# Reshaping a nanobody against a DUF4267 protein

The target is a DUF4267 domain-containing protein from the leotiomyceta fungi. Its binding site combines helical surface with neighbouring loops.

Target sequence: MPPLSFKRLYSYFLTAITVAMGTALLYSGVVGTFIDTLGWAKGFGMPTATEETVVLFASATGRNLGAGFFVWTQILRGDKRTPGMFMICWAWAGVADCMILLRHPDRENLTMHMVNTVLAPTFGILLLRS

Starting nanobody: DVQLVESGGGLVQAGGSLGLSCAASGTISKNNPVGWYRQAPGKQREMVATSLSSGRAVYADSAKGRFTISRDNAKNTVYLQMNSLKPEDTAVYYCNYVGSGLFMPGPLYWGQGTQVTVSS

A model of the two together, with the target as the first chain:
Amino acid sequence: MPPLSFKRLYSYFLTAITVAMGTALLYSGVVGTFIDTLGWAKGFGMPTATEETVVLFASATGRNLGAGFFVWTQILRGDKRTPGMFMICWAWAGVADCMILLRHPDRENLTMHMVNTVLAPTFGILLLRS
Amino acid sequence: DVQLVESGGGLVQAGGSLGLSCAASGTISKNNPVGWYRQAPGKQREMVATSLSSGRAVYADSAKGRFTISRDNAKNTVYLQMNSLKPEDTAVYYCNYVGSGLFMPGPLYWGQGTQVTVSS
């Protein structure tokens, strides 16, 4: 095995980030859609959620499942540019999440969503330039 | 990992009072939401009271003015004081705790529930 260089460590780091995002999308899609929609909504930032109020939330997490499968198929194809483009475009999901929480008077976790909304497209740009 | 155990349920006459407790086996952060939900037979679980990370309490319309949520962080315990109880308050009461998450939503923990029965 050749010695680890900066370029090789950087490539491993970006791949790990891509894997983490694709896995997070799959996990959120499975849990939020099929296992515990109420719990996912509360952890997302709506601690006063009820079974009635989360009915449509499963539609959002269901879309995450589709996105996660898309990212993972590109990882398995060895494509690093497509996931990078995806992360930049998917930033709009983060923007929407932040806007929704800003309008919710009993919201939690806004900071987590703001950080993720900035980080995802940042890593997306790095992937495109790698 | 956090395990939640409710206690204090029982049979009470309409107009009476009952105090519920929820003991946590792990550390509960004072900055995380905790709540009480209830489920009557044949109905979905409904929120009764939530203590937000700020410490502010939010109540369902059916509970306002009668129920009070509180917490004792030193004892890792959450309380629900229920006054002026009505037969329609009959349900299994569950406590919950929303854990912290850095880049992903934190997990939701539920207790096993305690039965509250209000007789007329």
């Amino acid at each position: 095995m050749p010695p680890l260089s900066f370029k090789r460590l950087y490539s491993y780091f970006l791949t790990a980030i891509t894997v983490a995002m694709g896995t997070a999308l799959l996990y959120s899609g499975v849990v939020g859609t099929f296992i515990d929609t109420l719990g996912w909504a509360k952890g997302f930032g709506m601690p006063t959620a009820t079974e009635e109020t989360v009915v449509l939330f499963a539609s959002a997490t269901g879309r995450n499942l589709g996105a996660g499968f898309f990212v993972w198929t590109q990882i398995l194809r060895g494509d690093k540019r497509t996931p990078g483009m995806f992360m930049i475009c998917w930033a709009w999901a983060g923007v929407a999440d932040c806007m929704i929480l800003l309008r919710h008077p009993d919201r939690e976790n806004l900071t987590m969503h703001m950080v993720n909304t900035v980080l995802a497209p940042t890593f997306g740009i790095l992937l495109l330039r790698s | 990992d956090v395990q939640l155990v409710e206690s204090g349920g029982g049979l009470v006459q309409a107009g009476g009072s009952l105090g519920l407790s929820c003991a946590a086996s792990g550390t509960i952060s004072k900055n995380n939401p905790v709540g009480w939900y209830r489920q009557a037979p044949g109905k979905q679980r409904e929120m009764v009271a939530t203590s937000l990370s700020s410490g502010r309490a939010v109540y369902a319309d059916s509970a306002k003015g009668r129920f009070t949520i509180s917490r004792d962080n030193a004892k890792n315990t959450v309380y629900l004081q229920m006054n002026s109880l009505k037969p329609e308050d009959t349900a299994v009461y569950y406590c919950n705790y929303v854990g912290s998450g850095l880049f992903m939503p934190g997990p939701l923990y539920w207790g096993q529930g305690t039965q509250v029965t209000v007789s007329s």

Numbering runs sequentially along each chain, without an antibody scheme. The target's helices present Tyr27, Trp40, Lys42 and Gly43, while its loops supply Pro47, Asp106 and Glu108. All structures and effects here are computed predictions, and real binding may differ.

Each variant is built on the baseline, the best design so far. Swapped residues always belong to the binder, and the partners they touch belong to the target.

## 1. Positions 102 and 106

What follows from swapping leucine 102 to proline and glycine 106 to tyrosine? In CDR3, Leu102 grazes Met112, and Gly106 has no lasting partner.

Predicted binding is weaker. Tyr106 rests against Tyr27, but both swaps restrict the backbone, which may outweigh that gain.

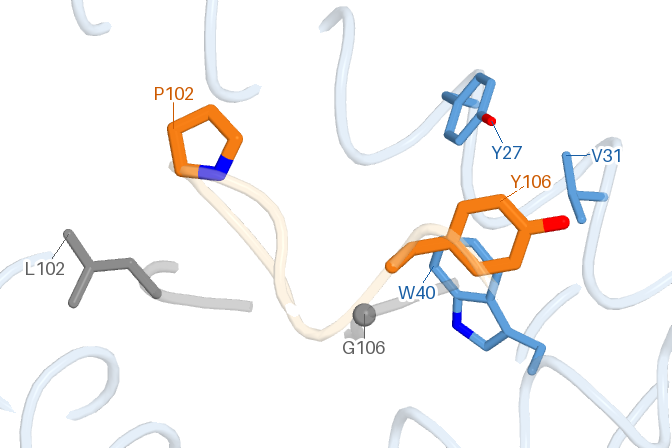
Leucine 102 to proline and glycine 106 to tyrosine, with old side chains gray, new ones orange, and target Tyr27 and Trp40 blue. Dashes in these pictures mark polar contacts in a single prediction; the description keeps to bonds found in a majority of the models.

## 2. Positions 103 and 104

How do phenylalanine 103 to asparagine and methionine 104 to serine fare? Phe103 touches Leu119 and Asn116, hydrogen-bonding the latter through its backbone. Met104 meets Ala24, Tyr27 and Trp40.

The pair is predicted to be very harmful, leaving no reliable binding pose. Smaller polar side chains probably cover this hydrophobic surface poorly.

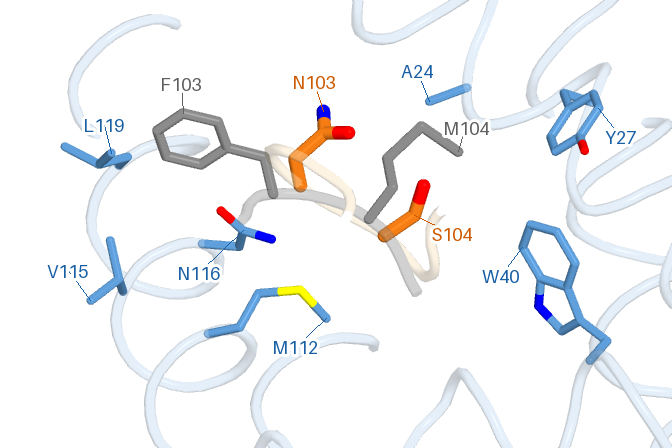
Phenylalanine 103 to asparagine and methionine 104 to serine, near target Tyr27, Trp40 and Leu119.

## 3. Positions 33 and 105

What about proline 33 to tyrosine and proline 105 to phenylalanine? Pro33, in CDR1, touches Pro47 and Glu108, while Pro105 meets Trp40, Gly43, Phe44 and Met112.

Predicted binding is improved, and this becomes the baseline. Tyr33 keeps both partners, leans on Lys42, and hydrogen-bonds to Asn109 and the Lys42 backbone. Phe105 loses Phe44. Tyrosine's reach may explain the gain, though neither swap is tested alone.

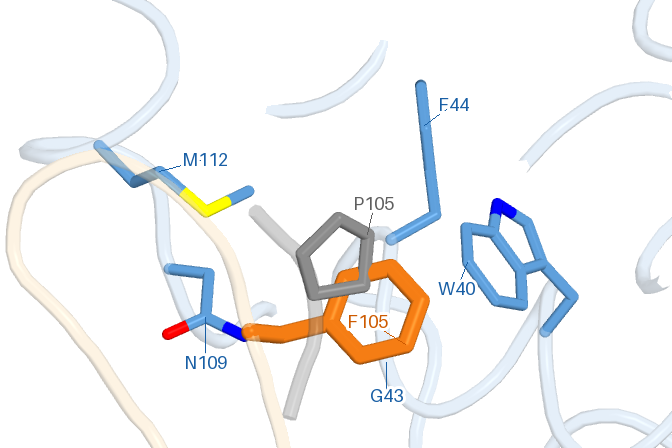
Proline 105 to phenylalanine, near target Trp40, Gly43 and Met112.

## 4. Positions 33, 103 and 105

What comes of tyrosine 33 to histidine, phenylalanine 103 to tyrosine and phenylalanine 105 to asparagine? Tyr33 bonds to Lys42 and Asn109; Phe103 meets Val115, Asn116 and Leu119; Phe105 covers Trp40, Gly43 and Met112.

The variant ranks much lower. His33 loses Asn109, Tyr103 has no stable partner, and Asn105 loses Met112. Reduced hydrophobic packing plausibly contributes.

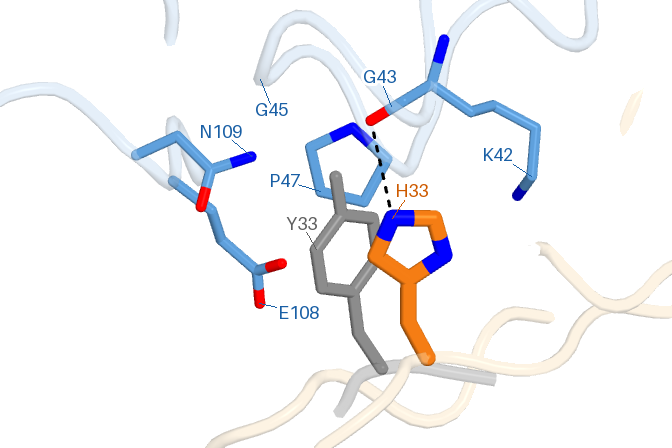
Tyrosine 33 to histidine, near target Lys42, Pro47 and Asn109.

## 5. Positions 103, 104 and 108

How does CDR3 take phenylalanine 103 to glutamate, methionine 104 to isoleucine and leucine 108 to phenylalanine? Phe103 lies against Val115 and Leu119, Met104 now only brushes Met112, and Leu108 touches Gly39.

Predicted binding is sharply reduced, and the nanobody cannot be placed reliably. Charge beside hydrophobic residues, or crowding at target Gly39, could be responsible.

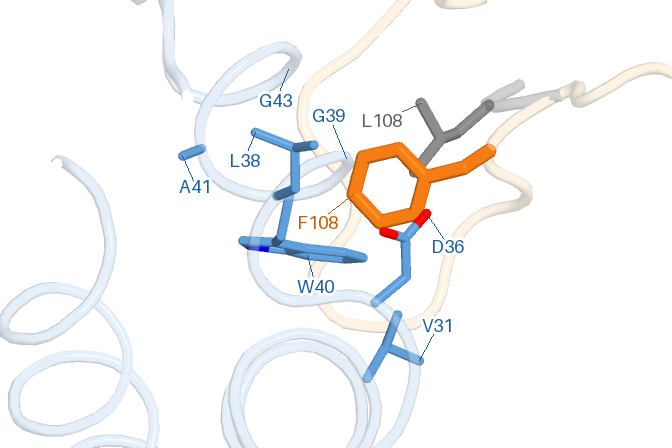
Leucine 108 to phenylalanine, overlaid on the baseline pose near target Gly39 and Trp40.

## 6. Positions 33, 100 and 108

What happens with tyrosine 33 to tryptophan, serine 100 to glycine and leucine 108 to isoleucine? Tyr33 bonds to Lys42 and Asn109, Ser100 in CDR3 skims Asn109, and Leu108 meets Gly39.

The set is predicted to be strongly deleterious, with no dependable pose. Tryptophan may be too bulky here, but the cause is unresolved.

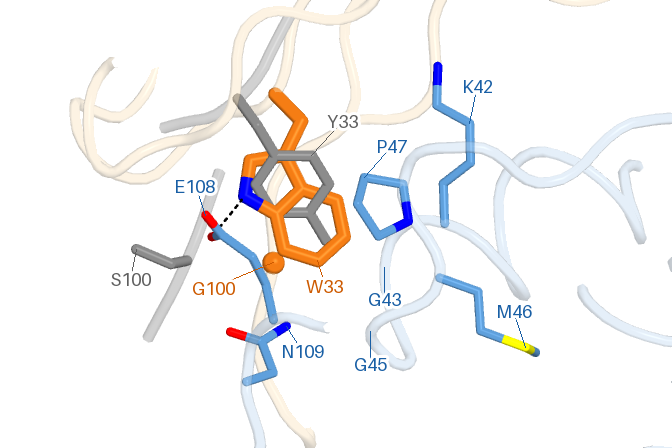
Tyrosine 33 to tryptophan and serine 100 to glycine, near target Lys42 and Asn109.

## 7. Positions 33 and 52

What do tyrosine 33 to proline and leucine 52 to methionine do? Both old residues touch Pro47 and Glu108. Tyr33 also bonds to Lys42 and Asn109, while Leu52, in CDR2, reaches Asp106.

Predicted binding is far weaker, and the pose is uncertain. Proline cannot supply tyrosine's hydrogen bonds, yet the starting design docks with Pro33, so context probably matters.

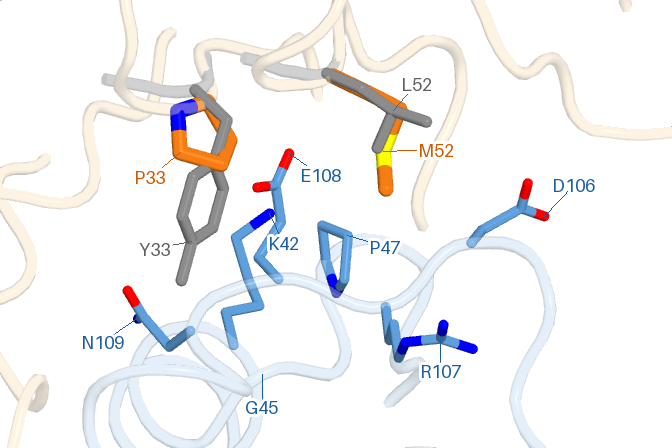
Tyrosine 33 to proline and leucine 52 to methionine, overlaid on the baseline pose near target Pro47 and Glu108.

## 8. Positions 52, 105 and 108

How do leucine 52 to methionine, phenylalanine 105 to proline and leucine 108 to alanine fare? Leu52 touches Pro47, Asp106 and Glu108; Phe105 covers Trp40, Gly43 and Met112; Leu108 meets Gly39.

The combination is predicted to be beneficial and joins Tyr33 in the new baseline. Met52 and Ala108 keep the same partners, while Pro105 trades Met112 for Phe44. Tyr33 loses its Asn109 bond, but Gly106 now bonds to Gly43, backbone to backbone. CDR3 may sit better, though no single swap can be credited.

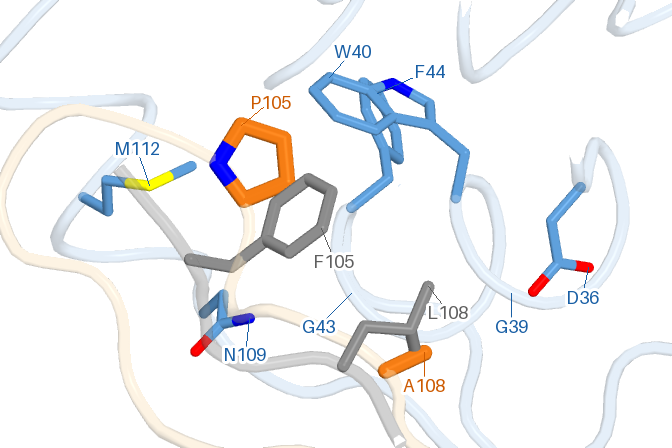
Phenylalanine 105 to proline and leucine 108 to alanine, near target Gly39, Trp40 and Phe44.

## 9. Positions 53, 102 and 105

What about serine 53 to phenylalanine, leucine 102 to valine and proline 105 to lysine? Ser53, in CDR2, hydrogen-bonds to Glu108, Leu102 grazes Met112, and Pro105 meets Trp40, Gly43 and Phe44.

This variant ranks far lower and lacks a trustworthy pose. Removing serine's hydroxyl and placing charge among aromatic rings could both be costly.

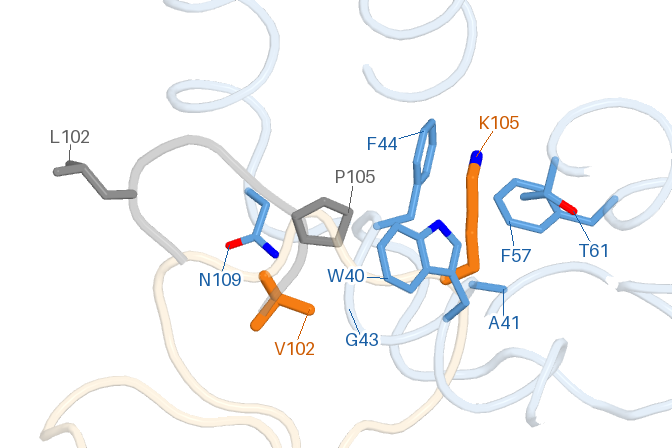
Proline 105 to lysine and leucine 102 to valine, overlaid on the baseline pose near target Trp40 and Phe44.

## 10. Positions 33, 102 and 105

What follows tyrosine 33 to histidine, leucine 102 to tyrosine and proline 105 to leucine? Tyr33 contacts Lys42, Pro47 and Glu108, Leu102 brushes Met112, and Pro105 touches Trp40, Gly43 and Phe44.

Predicted binding is greatly reduced, with no clear placement. Losing proline's constraint may reshape CDR3, although an earlier baseline accommodates phenylalanine there.

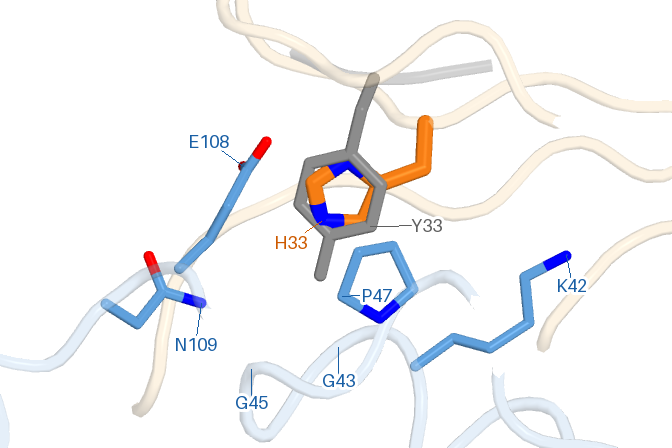
Tyrosine 33 to histidine, near target Lys42, Pro47 and Glu108.

## 11. Positions 98 and 102

How does CDR3 respond to valine 98 to leucine and leucine 102 to arginine? Val98 rests on Lys42, and Leu102 skims Met112.

The swaps are predicted to be highly deleterious, and no convincing pose emerges. Leucine might crowd target Lys42, or arginine might suit its surroundings poorly.

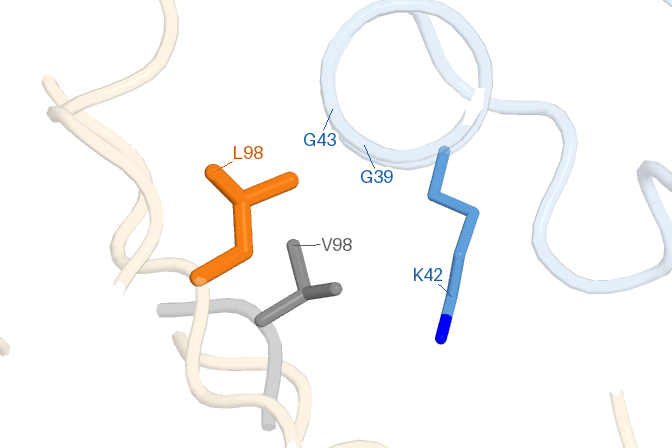
Valine 98 to leucine, near target Gly39, Lys42 and Gly43.

## 12. Positions 56 and 104

What comes of arginine 56 to threonine and methionine 104 to phenylalanine? Arg56, in CDR2, forms a salt bridge with Asp106, and Met104 touches Ala24 and Tyr27.

Predicted binding is weaker. Phe104 adds Trp40, but Thr56 has no steady partner. The lost charge pairing may outweigh the extra packing, or the rigid ring may fit less well.

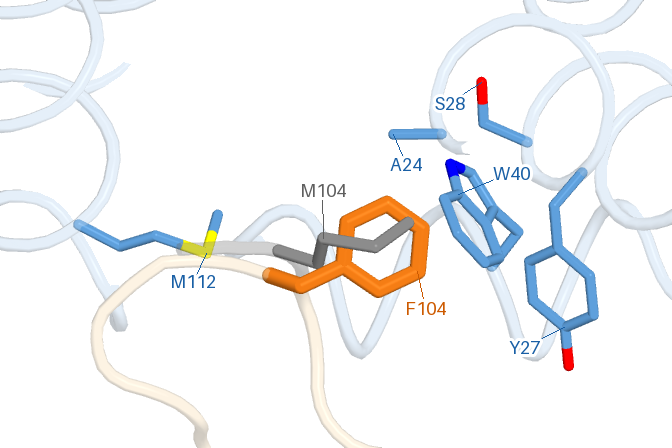
Methionine 104 to phenylalanine, near target Ala24, Tyr27 and Trp40.

## 13. Positions 33, 52 and 56

What if tyrosine 33 to glutamine and methionine 52 to threonine accompany arginine 56 to threonine? Tyr33 and Met52 share Pro47 and Glu108, Tyr33 bonds to Lys42, and Met52 and Arg56 contact Asp106.

Predicted binding is essentially unchanged, and the baseline stays. The salt bridge disappears and Thr52 keeps only Pro47, but Gln33 adds hydrogen bonds to Lys42 and Glu108, which may compensate.

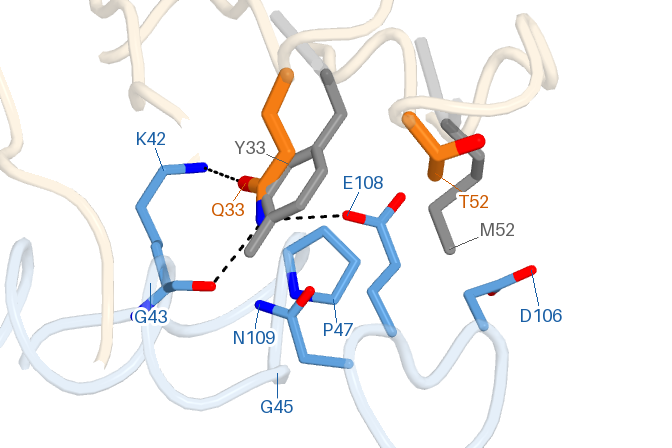
Tyrosine 33 to glutamine and methionine 52 to threonine, near target Lys42, Pro47 and Glu108.

## 14. Positions 54, 56 and 106

What do serine 54 to threonine, arginine 56 to lysine and glycine 106 to leucine bring? Ser54, in CDR2, grazes Glu108, Arg56 pairs with Asp106, and Gly106 bonds to Gly43.

Together they are predicted to be harmful. Thr54 and Lys56 preserve their contacts, but Leu106 loses the backbone bond and Pro105 leaves Phe44. This turn may need glycine's flexibility.

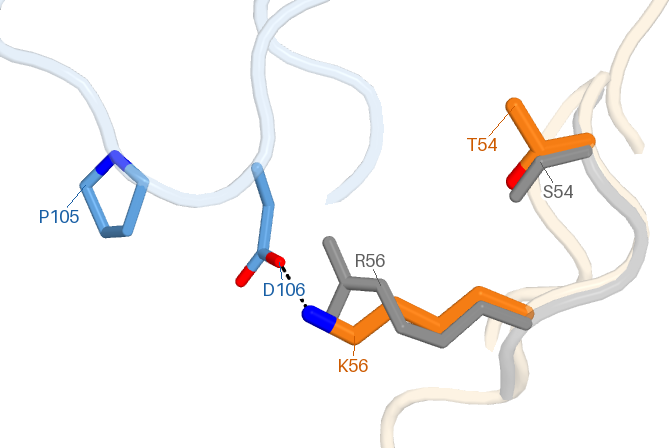
Arginine 56 to lysine and serine 54 to threonine, near the target's Pro105 and Asp106.

## 15. Positions 33, 105 and 108

How do tyrosine 33 to asparagine, proline 105 to isoleucine and alanine 108 to histidine fare? Tyr33 spans Lys42, Pro47 and Glu108; Pro105 meets Trp40, Gly43 and Phe44; Ala108 touches Gly39.

The variant ranks much lower, without a credible pose. Disturbing several contact points together may be too much.

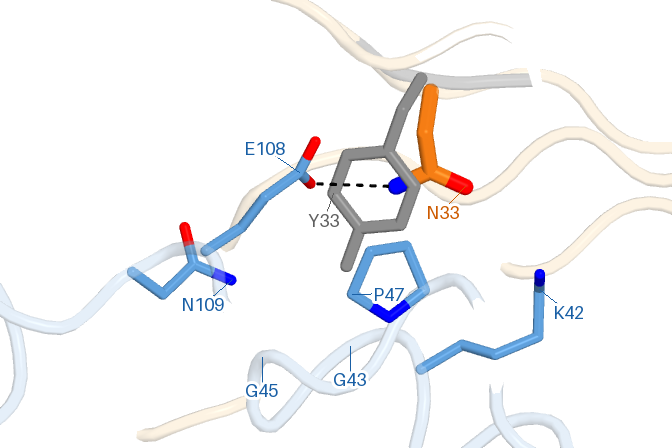
Tyrosine 33 to asparagine, near target Lys42, Pro47 and Glu108.

## 16. Positions 106 and 108

What happens with glycine 106 to lysine and alanine 108 to methionine? Gly106 bonds to Gly43, and Ala108 sits against Gly39.

Predicted binding is much weaker. Met108 gains Trp40, but Lys106 loses the backbone bond and Pro105 again leaves Phe44. The turn's shape may matter more than added packing.

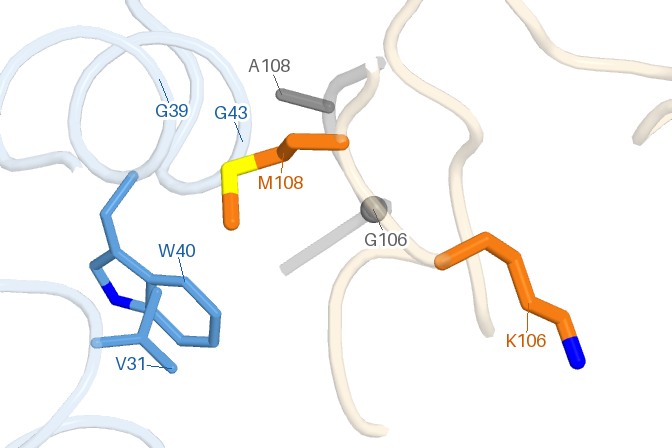
Glycine 106 to lysine and alanine 108 to methionine, near target Gly39, Trp40 and Gly43.

## 17. Positions 54 and 98

What about serine 54 to arginine and valine 98 to glutamine? Ser54 brushes Glu108, and Val98 rests on Lys42.

The pair is predicted to be very harmful. Arg54 finds no lasting partner, while Gln98 touches Lys42 and Gly43. These contacts do not explain so large a drop.

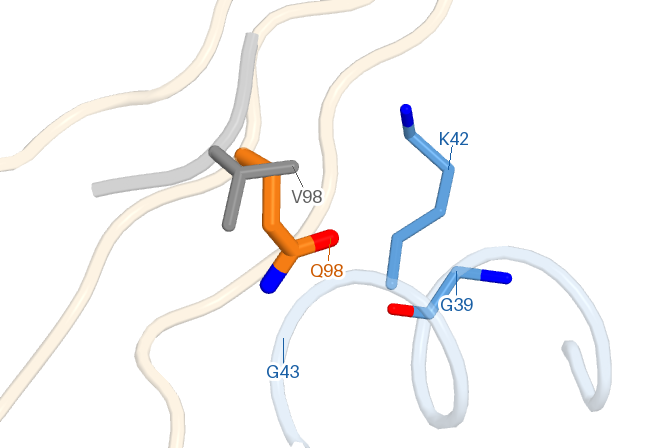
Valine 98 to glutamine, near target Lys42 and Gly43.

## What the predictions favor

Variant 8 is the best overall, differing from the start by Tyr33, Met52 and Ala108. It ranks far higher than the starting nanobody, with moderate confidence in its predicted interface.

Final nanobody: DVQLVESGGGLVQAGGSLGLSCAASGTISKNNYVGWYRQAPGKQREMVATSMSSGRAVYADSAKGRFTISRDNAKNTVYLQMNSLKPEDTAVYYCNYVGSGLFMPGPAYWGQGTQVTVSS

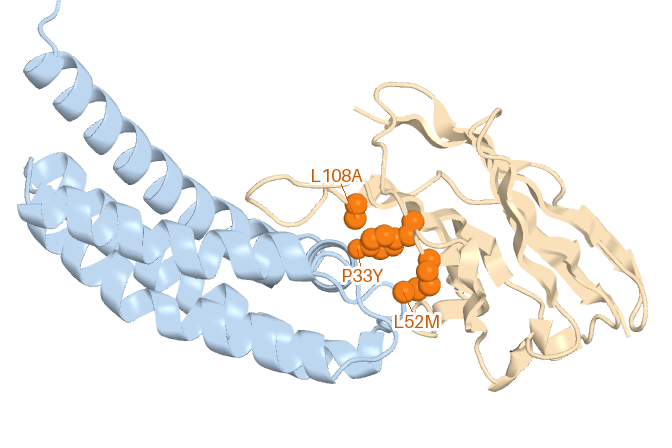
The final complex, with target pale blue, binder pale orange and changed side chains as orange spheres.

The predictions favor a binder that surrounds target Lys42, using Tyr33, Tyr37, Asn96 and Val98. Position 33 appears to suit a side chain that both packs and hydrogen-bonds: tyrosine, or glutamine in one combination. Along the target's loops, binder Met52 covers Pro47, Ser53 bonds to Glu108, and Arg56 pairs with Asp106, although that bridge seems replaceable. Framework contacts, including Arg45 with target Glu51 and Trp110 with target Leu38, remain untested.

Against the helices, the predictions favor hydrophobic Phe103 and Met104, a Pro105–Gly106 turn lying close to target Gly43, and a small Ala108. They argue against polar or charged replacements at binder positions 103 to 105, any side chain at 106, and larger residues at 98. Because the swaps all come in groups, each of these preferences remains an inference.